# Substitutions in a minibinder against FhaB

The starting design is a 65-residue minibinder modeled against the FhaB protein of Enterobacterales, possibly a single domain of it.

Target sequence: MVGANRSQLQGYTEVAGKAANVIVANPYGITCNGCGFINTPNVTLTTGKPQLDASGNLAALEVTKGDVTVEGKVLDGSRADAVSLIARATKINADIHANDLAITAGANRVAQDGSVTPIAGEGPVPSVAVDTSALGGMYANRIHLVSSDKGVGVNIGNLLANQGDITLNANGTLALGNASASGKLLANARDMQLQGTQQATGDVALNS

Starting binder sequence: MKIKVSKIDGEYRYYSESADIILAFEDGNTLTVIFMNLGKADDFKNVVLPYDPDLDIEEEIEIEL

The predicted pose of the binder on its target:
């Protein structure tokens, strides 16, 4: 308990000069409370441990524990092209604004090409893989969410994708509030509880 | 490669002449910042800083690549 320090992002992370992608990694967790990003085309917040290949390139993030929590003030991803949250669990208790928003929850190896392979987790299995409160909505151009831990639920309140698709894949029960996509709304889960209005300009497909 | 790292009141600032990817890894009591270049197999450096949420850090390091 003592000394296991979460990363506390309480303002802007800025890359000066030449733009660069930023990965913030902490297996013990990350709290965003008014975090934002400047000059960072792709941003990843993760509880994955970085795995480097023989050439020193980032090969994968190995996620076994820890959560990414958004609380207090908004996560401002509006200046990044993409924001990716990669953790054993995600807790969303304040709004997220982004262009492309991706959430990958569960014990996974996440490769640099985006492939997601389940691995053994550490510690207790989370009770909810992605959990939004009434205070937390996700507002982006497009939203992609995958939760891989078998039997673990996903509780999502408000989603808006104003230029593209909402794609949701859960390996357990999906409780879904209001979702609106300018493209398609595609959701797959082992079971679904629809607790609001789901609409899209394109197709709506809710499969269980 | 010249790099700069600072952490002040939960705001992080990074500078690199050439990095494409900046990985900030915190594990226990250290912050490891790794600067990487896509397409150059040997181009990254570690900066290891004490992690203390109340401690401001400003670090400027000049590294030859």
């Amino acid at each position: 308990m003592v000394g296991a320090n979460r990363s506390q992002l309480q303002g802007y992370t800025e890359v000066a000069g030449k733009a660069a992608n930023v990965i913030v990694a902490n297996p013990y967790g990350i709290t965003c409370n008014g975090c934002g990003f400047i000059n960072t085309p792709n941003v990843t917040l993760t509880t994955g441990k970085p795995q480097l290949d023989a050439s020193g390139n980032l090969a994968a993030l190995e996620v076994t524990k820890g959560d990414v929590t958004v609380e207090g003030k908004v996560l401002d991803g509006s200046r990044a092209d993409a924001v990716s949250l990669i953790a054993r669990a995600t807790k969303i208790n304040a709004d997220i604004h982004a262009n492309d928003l991706a959430i990958t929850a569960g014990a996974n190896r996440v490769a640099q090409d985006g492939s997601v392979t389940p691995i053994a987790g550490e510690g207790p299995v989370p009770s909810v893989a992605v959990d939004t409160s009434a205070l937390g909505g996700m507002y982006a151009n497009r939203i992609h969410l995958v939760s891989s831990d078998k039997g673990v639920g996903v509780n999502i309140g408000n989603l808006l994708a104003n230029q593209g698709d909402i794609t949701l894949n859960a390996n357990g029960t999906l409780a879904l509030g209001n979702a609106s996509a300018s493209g398609k709304l595609l959701a797959n889960a082992r079971d679904m509880q629809l607790q609001g209005t789901q609409q899209a300009t394109g197709d709506v497909a809710l499969n269980s | 490669m010249k790099i700069k790292v600072s952490k002040i009141d939960g705001e992080y600032r990074y500078y690199s002449e050439s990095a494409d990817i900046i990985l900030a890894f915190e594990d226990g009591n250290t912050l490891t910042v790794i600067f990487m270049n896509l397409g150059k197999a040997d181009d990254f450096k570690n900066v290891v800083l004490p992690y203390d949420p109340d401690l401001d850090i400003e670090e400027e390091i000049e590294i030859e690549l």

The binder sits on the target by pairing strands. Its second strand makes backbone hydrogen bonds with target Tyr12, Glu14 and Ala16, and its third with target Asn21, Ile23 and Ala25. Binder Ile21, Ile22, Leu23 and Phe25 cover nonpolar surface, while binder Asp20 forms a salt bridge with target Lys18.

Every complex here is a computed model, and every binding outcome is a prediction drawn from it. Each variant is built on the running best, initially the starting design. Residues belong to the binder unless marked as the target's.

## Phe25Tyr and Ala41Pro

Phe25Tyr with Ala41Pro makes predicted binding essentially no different. Tyrosine covers target Ala25, Pro27 and Pro50 as phenylalanine does, suggesting that the shared ring matters more than the hydroxyl. Pro41 only grazes the target loop from Ser55 to Asn57. Neither substitution is kept.

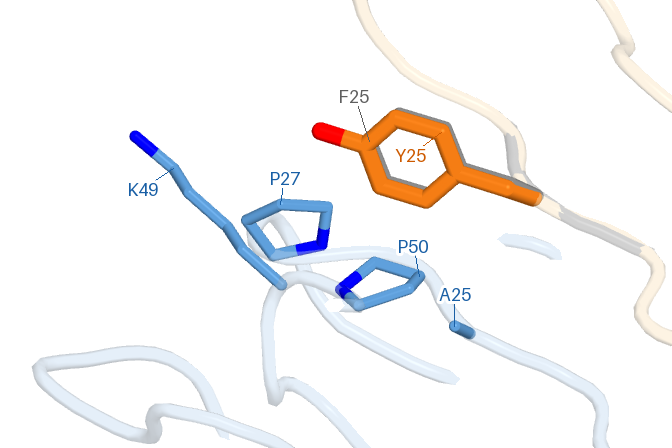
Phe25Tyr, with the old side chain in gray, the new one in orange, and target Ala25, Pro27, Lys49 and Pro50 in blue. In every panel, a dashed line is a polar contact in that particular model; a bond that most other predictions lack is treated as absent in the text.

## Ser18Gly and Leu23Phe

Looking at Ser18Gly with Leu23Phe, the predicted binding verdict is unfavorable. Position 18 loses its backbone hydrogen bond to target Lys18. Phe23 retains leucine's contacts with target Ile23 and Pro50 and adds target Ala25, Leu58 and Leu61, so more contact need not mean a better fit. The ring may crowd the site, or glycine may loosen the loop. Both are dropped.

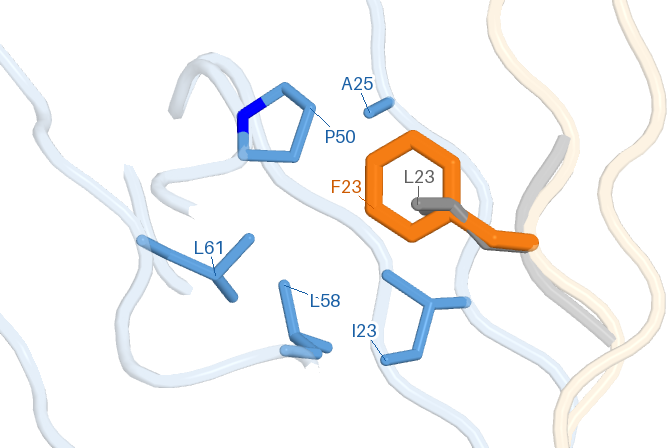
Leu23Phe among target Ile23, Ala25, Pro50, Leu58 and Leu61.

## Arg13Glu, Glu17Asp and Ala19Phe

Against the running best, the variant with Arg13Glu, Glu17Asp and Ala19Phe is predicted to bind far more weakly. The original residues only brush target Glu14 and the target loop from Lys18 to Ala20. The variant cannot be placed reliably, so no new contacts are available to explain the loss. It is discarded.

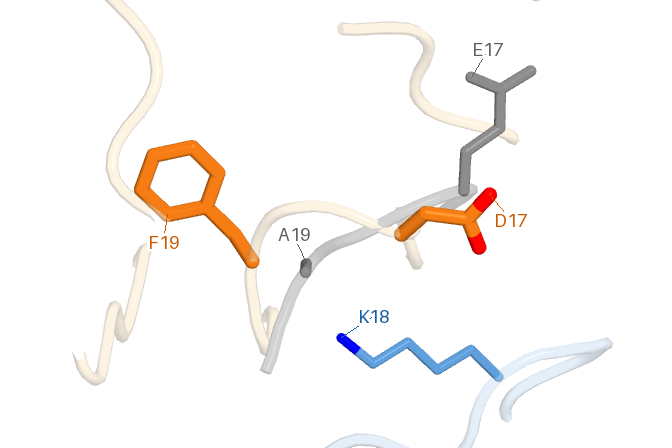
Ala19Phe and Glu17Asp near target Lys18, with the variant laid onto the earlier design's pose.

## Ala19Trp and Lys40Gly

For Ala19Trp with Lys40Gly, the model expects binding to fall steeply. Again no dependable arrangement emerges. Lys40 has no lasting target contact to lose, whereas Ala19 lies against a target loop, which casts suspicion on bulk at position 19. A glycine effect remains possible, and neither substitution is kept.

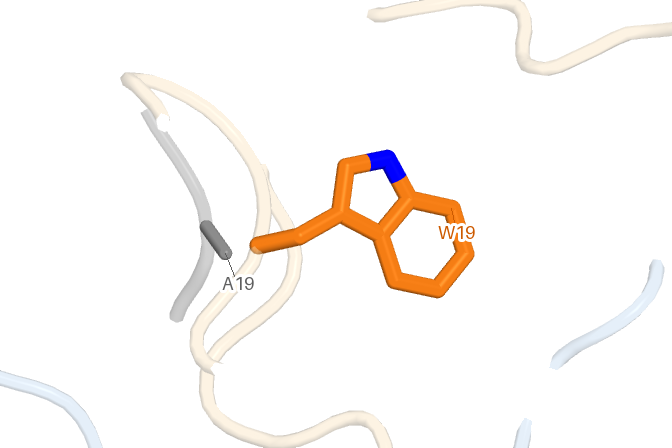
Ala19Trp laid onto the earlier design's pose, with no target residue close enough to draw.

## Lys40Arg and Ala41Ile

Lys40Arg with Ala41Ile leaves modeled binding about the same. Position 40 stays positive and still has no stable partner, while position 41 gives up a faint touch on target Ser55. These loop side chains appear to contribute little, and the starting design stands.

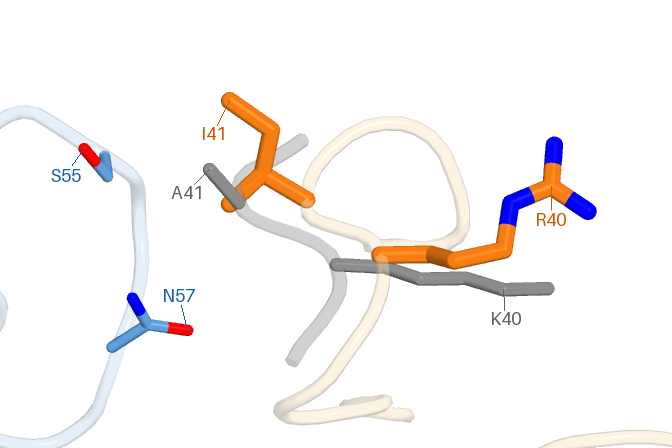
Ala41Ile and Lys40Arg with target Ser55 and Asn57.

## Ser18Glu

Looking at Ser18Glu, the computed binding verdict is neutral. The backbone hydrogen bond to target Lys18 persists, but the new acid forms no salt bridge with that lysine. Elsewhere, Glu11 gains contact with target Tyr12 and Arg13 with target Glu14, without evident benefit. Serine stays.

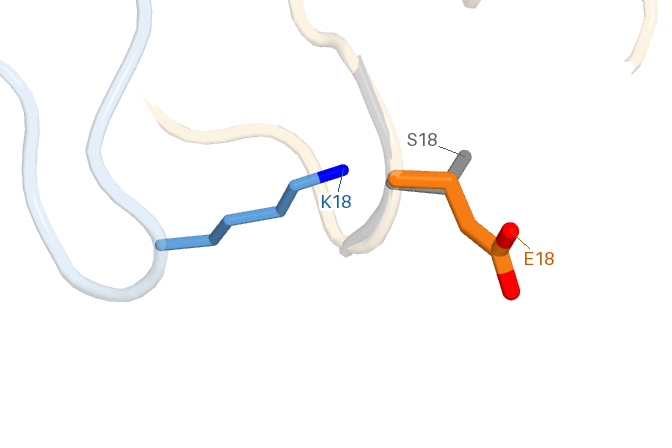
Ser18Glu beside target Lys18.

## Glu17Arg and Ala19Val

Compared with the running best, the Glu17Arg and Ala19Val variant is expected to bind much more weakly. Light contacts around target Lys18 give way to a complex too uncertain to interpret, and the variant is rejected. Phenylalanine, tryptophan and valine at position 19 have now each accompanied this result. The loop may not accommodate large or branched side chains there, although none is tested alone.

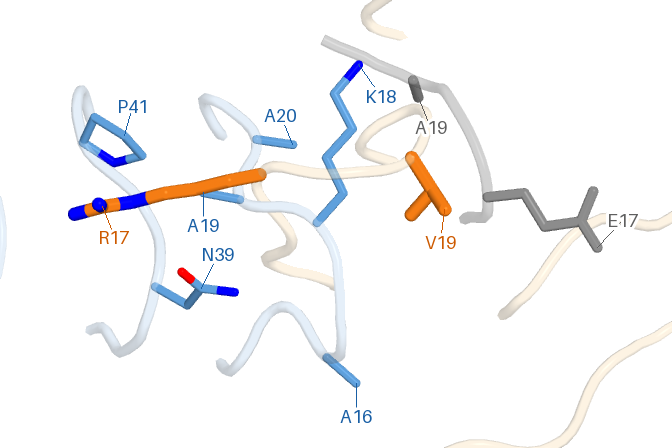
Ala19Val and Glu17Arg laid onto the earlier design's pose, near target Ala16, Lys18, Ala19 and Ala20.

## Ser18Trp and Phe25Tyr

For Ser18Trp with Phe25Tyr, the model expects binding to rise. Trp18 preserves the backbone hydrogen bond to target Lys18, and Tyr25 still covers target Ala25, Pro27 and Pro50. What is new is a backbone hydrogen bond between Ser16 and target Lys18.

Since Phe25Tyr was earlier part of a neutral pair, tryptophan is the likelier contributor, perhaps by shaping the loop, but it is not isolated. This variant becomes the running best.

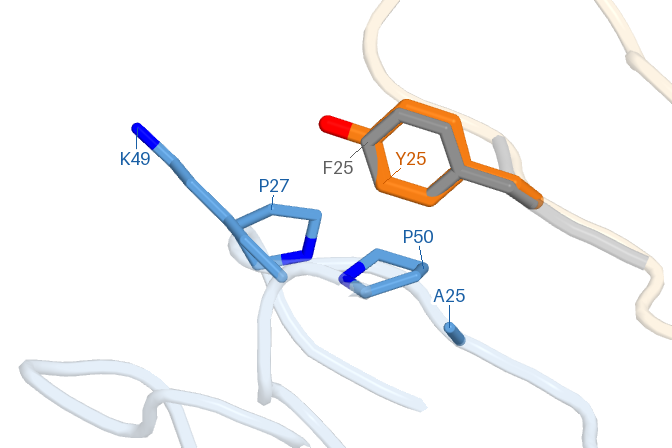
Phe25Tyr against target Ala25, Pro27, Lys49 and Pro50.

## Glu11Phe, Leu38His and Gly39Thr

Glu11Phe, Leu38His and Gly39Thr together make predicted binding far weaker. Glu11 rests against target Gly11 and Tyr12 and hydrogen bonds to the latter's backbone. Phenylalanine has no polar group for that bond and retains only the packing against target Tyr12. Position 38 loses its slight contacts with target Asn57 and Gln112, position 39 stays unengaged, and the binder shifts. Any of the three could be responsible, and none is kept.

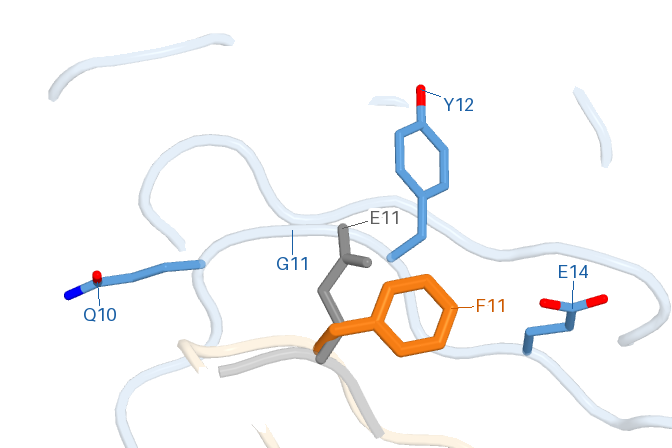
Glu11Phe beside target Gln10, Gly11, Tyr12 and Glu14.

## Glu11Asp, Glu17Leu and Tyr51Lys

Looking at Glu11Asp, Glu17Leu and Tyr51Lys, the predicted verdict is strongly unfavorable. The binder moves, and none of the new residues holds a target contact. Hydrogen bonds to the target backbone disappear at three sites: Glu11 to target Tyr12, Tyr51 to target Arg6, and Ser16 to target Lys18. Such scattered losses single out no one substitution. The running best is unchanged.

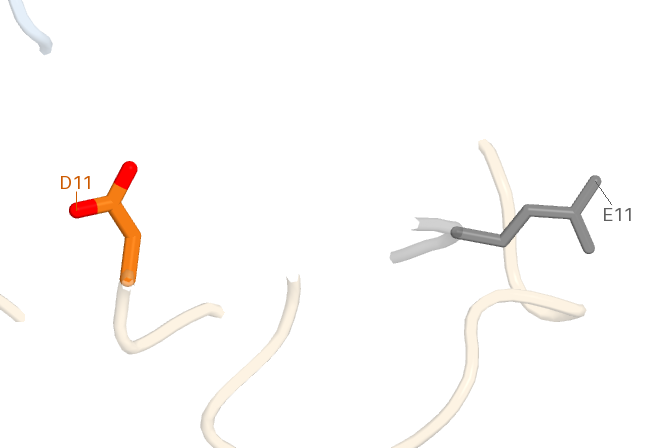
Glu11Asp, with the old binder laid onto the new pose and no target residue close enough to draw.

## Glu26Phe, Ala41Pro and Phe44Asn

Set against the running best, the variant with Glu26Phe, Ala41Pro and Phe44Asn is predicted to bind far more tightly. Phe26 trades glutamate's hydrogen bond to target Ser7 for packing against target Ser7 and Val24. It keeps the contact with target Asn26 and the backbone bond to target Ala25. Covering valine with a nonpolar group plausibly suits this spot better than partly burying a charge.

Asn44 hydrogen bonds to the backbone of target Gly56, where Phe44 in the running best has no steady contact. Pro41 merely skims the same target loop. The gain belongs to the combination, and all three are carried forward.

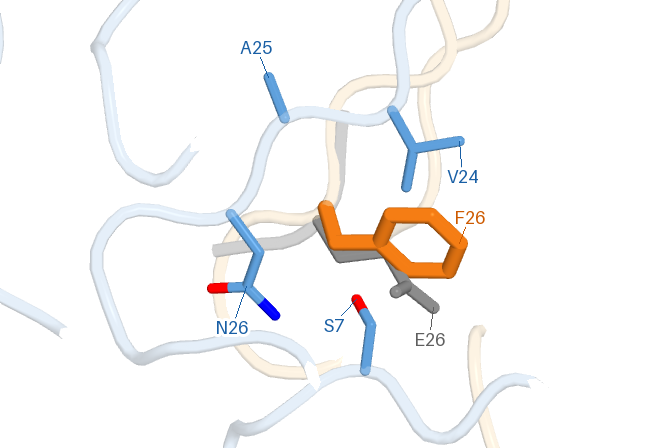
Glu26Phe with target Ser7, Val24, Ala25 and Asn26.

## Ala19Pro and Phe26Leu

For Ala19Pro with Phe26Leu, the model expects binding to hold. Compact proline brushes target Lys18 through Ala20 just as alanine does, consistent with a limit on size or shape there. Leu26 loses packing against target Ser7 and Val24 but still engages target Ala25 and Asn26, suggesting that an aromatic ring is not essential. Other contacts come and go, and neither substitution is adopted.

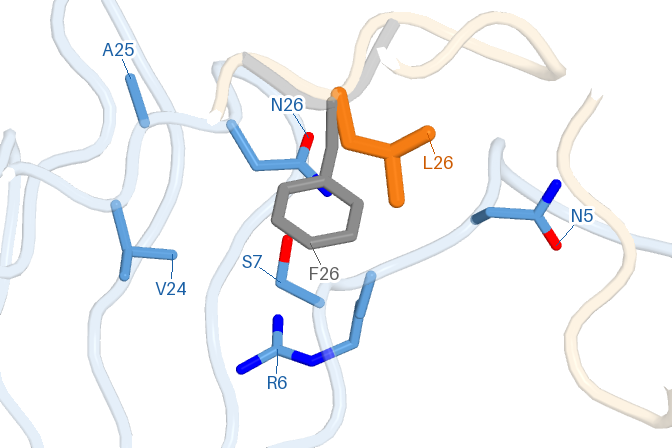
Phe26Leu near target Ser7, Val24, Ala25 and Asn26.

## Glu17Lys

Glu17Lys makes no appreciable difference to predicted binding. Packing against target Gly17 gives way to a glancing contact with target Lys18. Tolerance of a charge reversal so near a lysine suggests that charge matters little here. Glutamate stays.

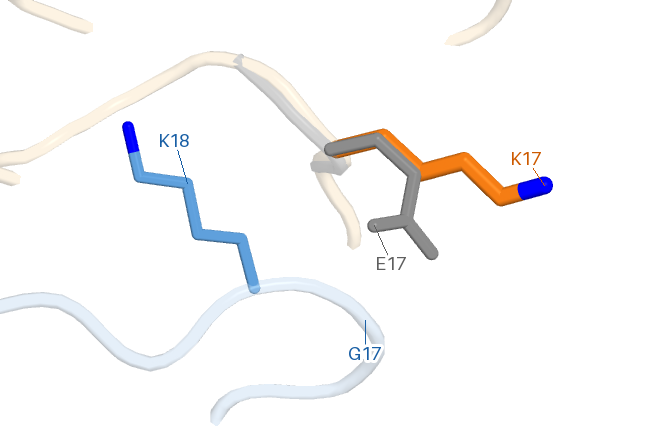
Glu17Lys beside target Gly17 and Lys18.

## Glu11Asp and Tyr25Phe

Looking at Glu11Asp with Tyr25Phe, the modeled verdict is neutral. The shorter Asp11 loses packing but preserves the hydrogen bond to the backbone of target Tyr12, and Phe25 covers the same patch as tyrosine. Glu11Asp alone therefore seems unlikely to explain the earlier large loss alongside Glu17Leu and Tyr51Lys. The running best stands.

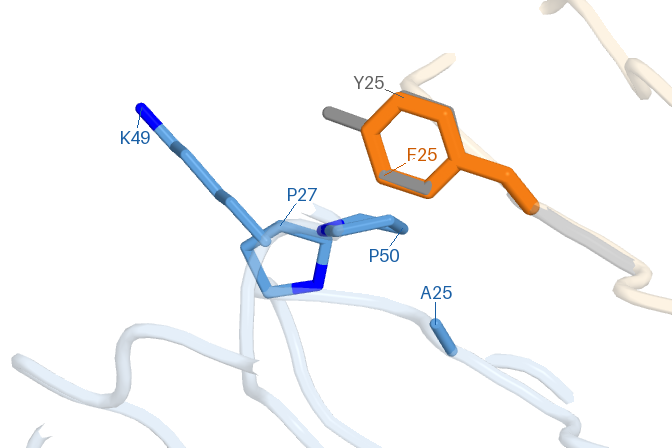
Tyr25Phe against target Ala25, Pro27, Lys49 and Pro50.

## Tyr51Met

The Tyr51Met variant and the running best are predicted to bind about equally. Methionine loses tyrosine's hydrogen bond to the backbone of target Arg6 and only grazes target Asn5, Arg6 and Asn26. The backbone bond between binder Tyr12 and target Tyr12 also goes. Both bonds appear dispensable in this setting, but with no gain, Tyr51 stays.

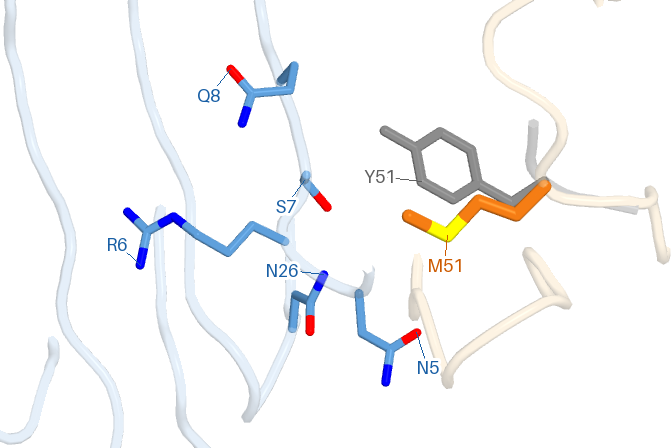
Tyr51Met near target Asn5, Arg6, Ser7, Gln8 and Asn26.

## Asp42Glu

For Asp42Glu, the model expects binding to rise. Local contacts do not explain why: Asp42 makes a backbone hydrogen bond with target Ser55, whereas Glu42 has no consistent partner.

Farther away, Ala19 gains a backbone hydrogen bond to target Lys18, Ile21 meets target Ile23, and Ile34 meets target Leu52. Meanwhile, Ser16 loses its backbone bonds to target Ala16 and Lys18, and Glu17 leaves target Gly17. The longer side chain may let the binder settle into better nonpolar packing. The substitution is kept.

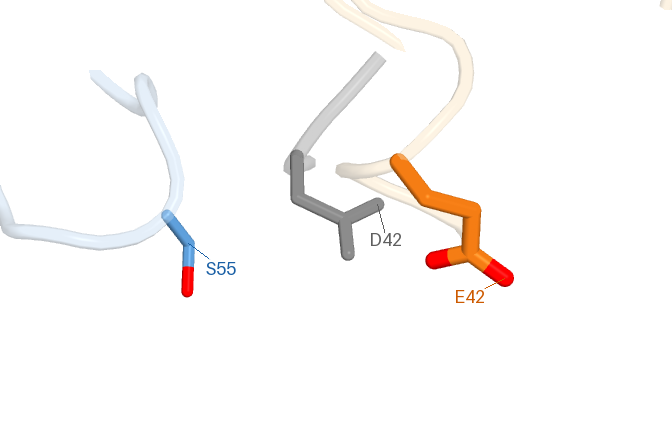
Asp42Glu with target Ser55.

## The resulting design

The best design overall carries Ser18Trp, Phe25Tyr, Glu26Phe, Ala41Pro, Asp42Glu and Phe44Asn. Its interface is modeled with confidence, and it is predicted to bind far better than the starting design.

Final binder sequence: MKIKVSKIDGEYRYYSEWADIILAYFDGNTLTVIFMNLGKPEDNKNVVLPYDPDLDIEEEIEIEL

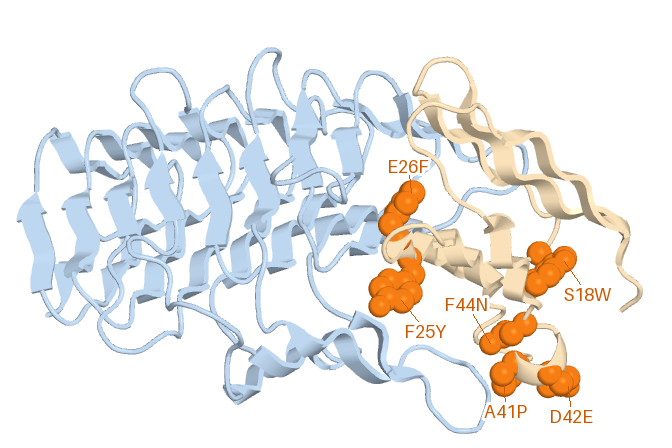
The whole final complex, with the target in pale blue, the binder in pale orange, and side chains that differ from the start as orange spheres.

## What this target wants from a binder

The predictions favor strand pairing backed by nonpolar packing. Binder Tyr12 and Tyr14 pair with the target backbone from Tyr12 to Ala16, while binder positions 20, 22, 24 and 26 pair with target Asn21 to Ala25. Ile21, Ile22 and Leu23 cover the neighboring surface, Ile34 and Met36 reach target Leu52 and Leu58, and Asp20 and Arg13 form salt bridges with target Lys18 and Glu14, respectively.

The favored designs have phenylalanine or tyrosine at position 25, a nonpolar residue such as phenylalanine or leucine at 26, compact alanine or proline at 19, and a hydrogen-bonding glutamate or aspartate at 11. Trp18 and Asn44 are supported as parts of combinations, and Glu42 on its own. Positions 17, 40, 41 and 51 tolerate at least some change.

The predictions argue against large or branched residues at 19, against Gly18 together with Phe23, and against combinations that shift the binder and break position 11's hydrogen bond to the target backbone. Each of these cautions rests on variants with several substitutions, so none fixes the blame on a single residue.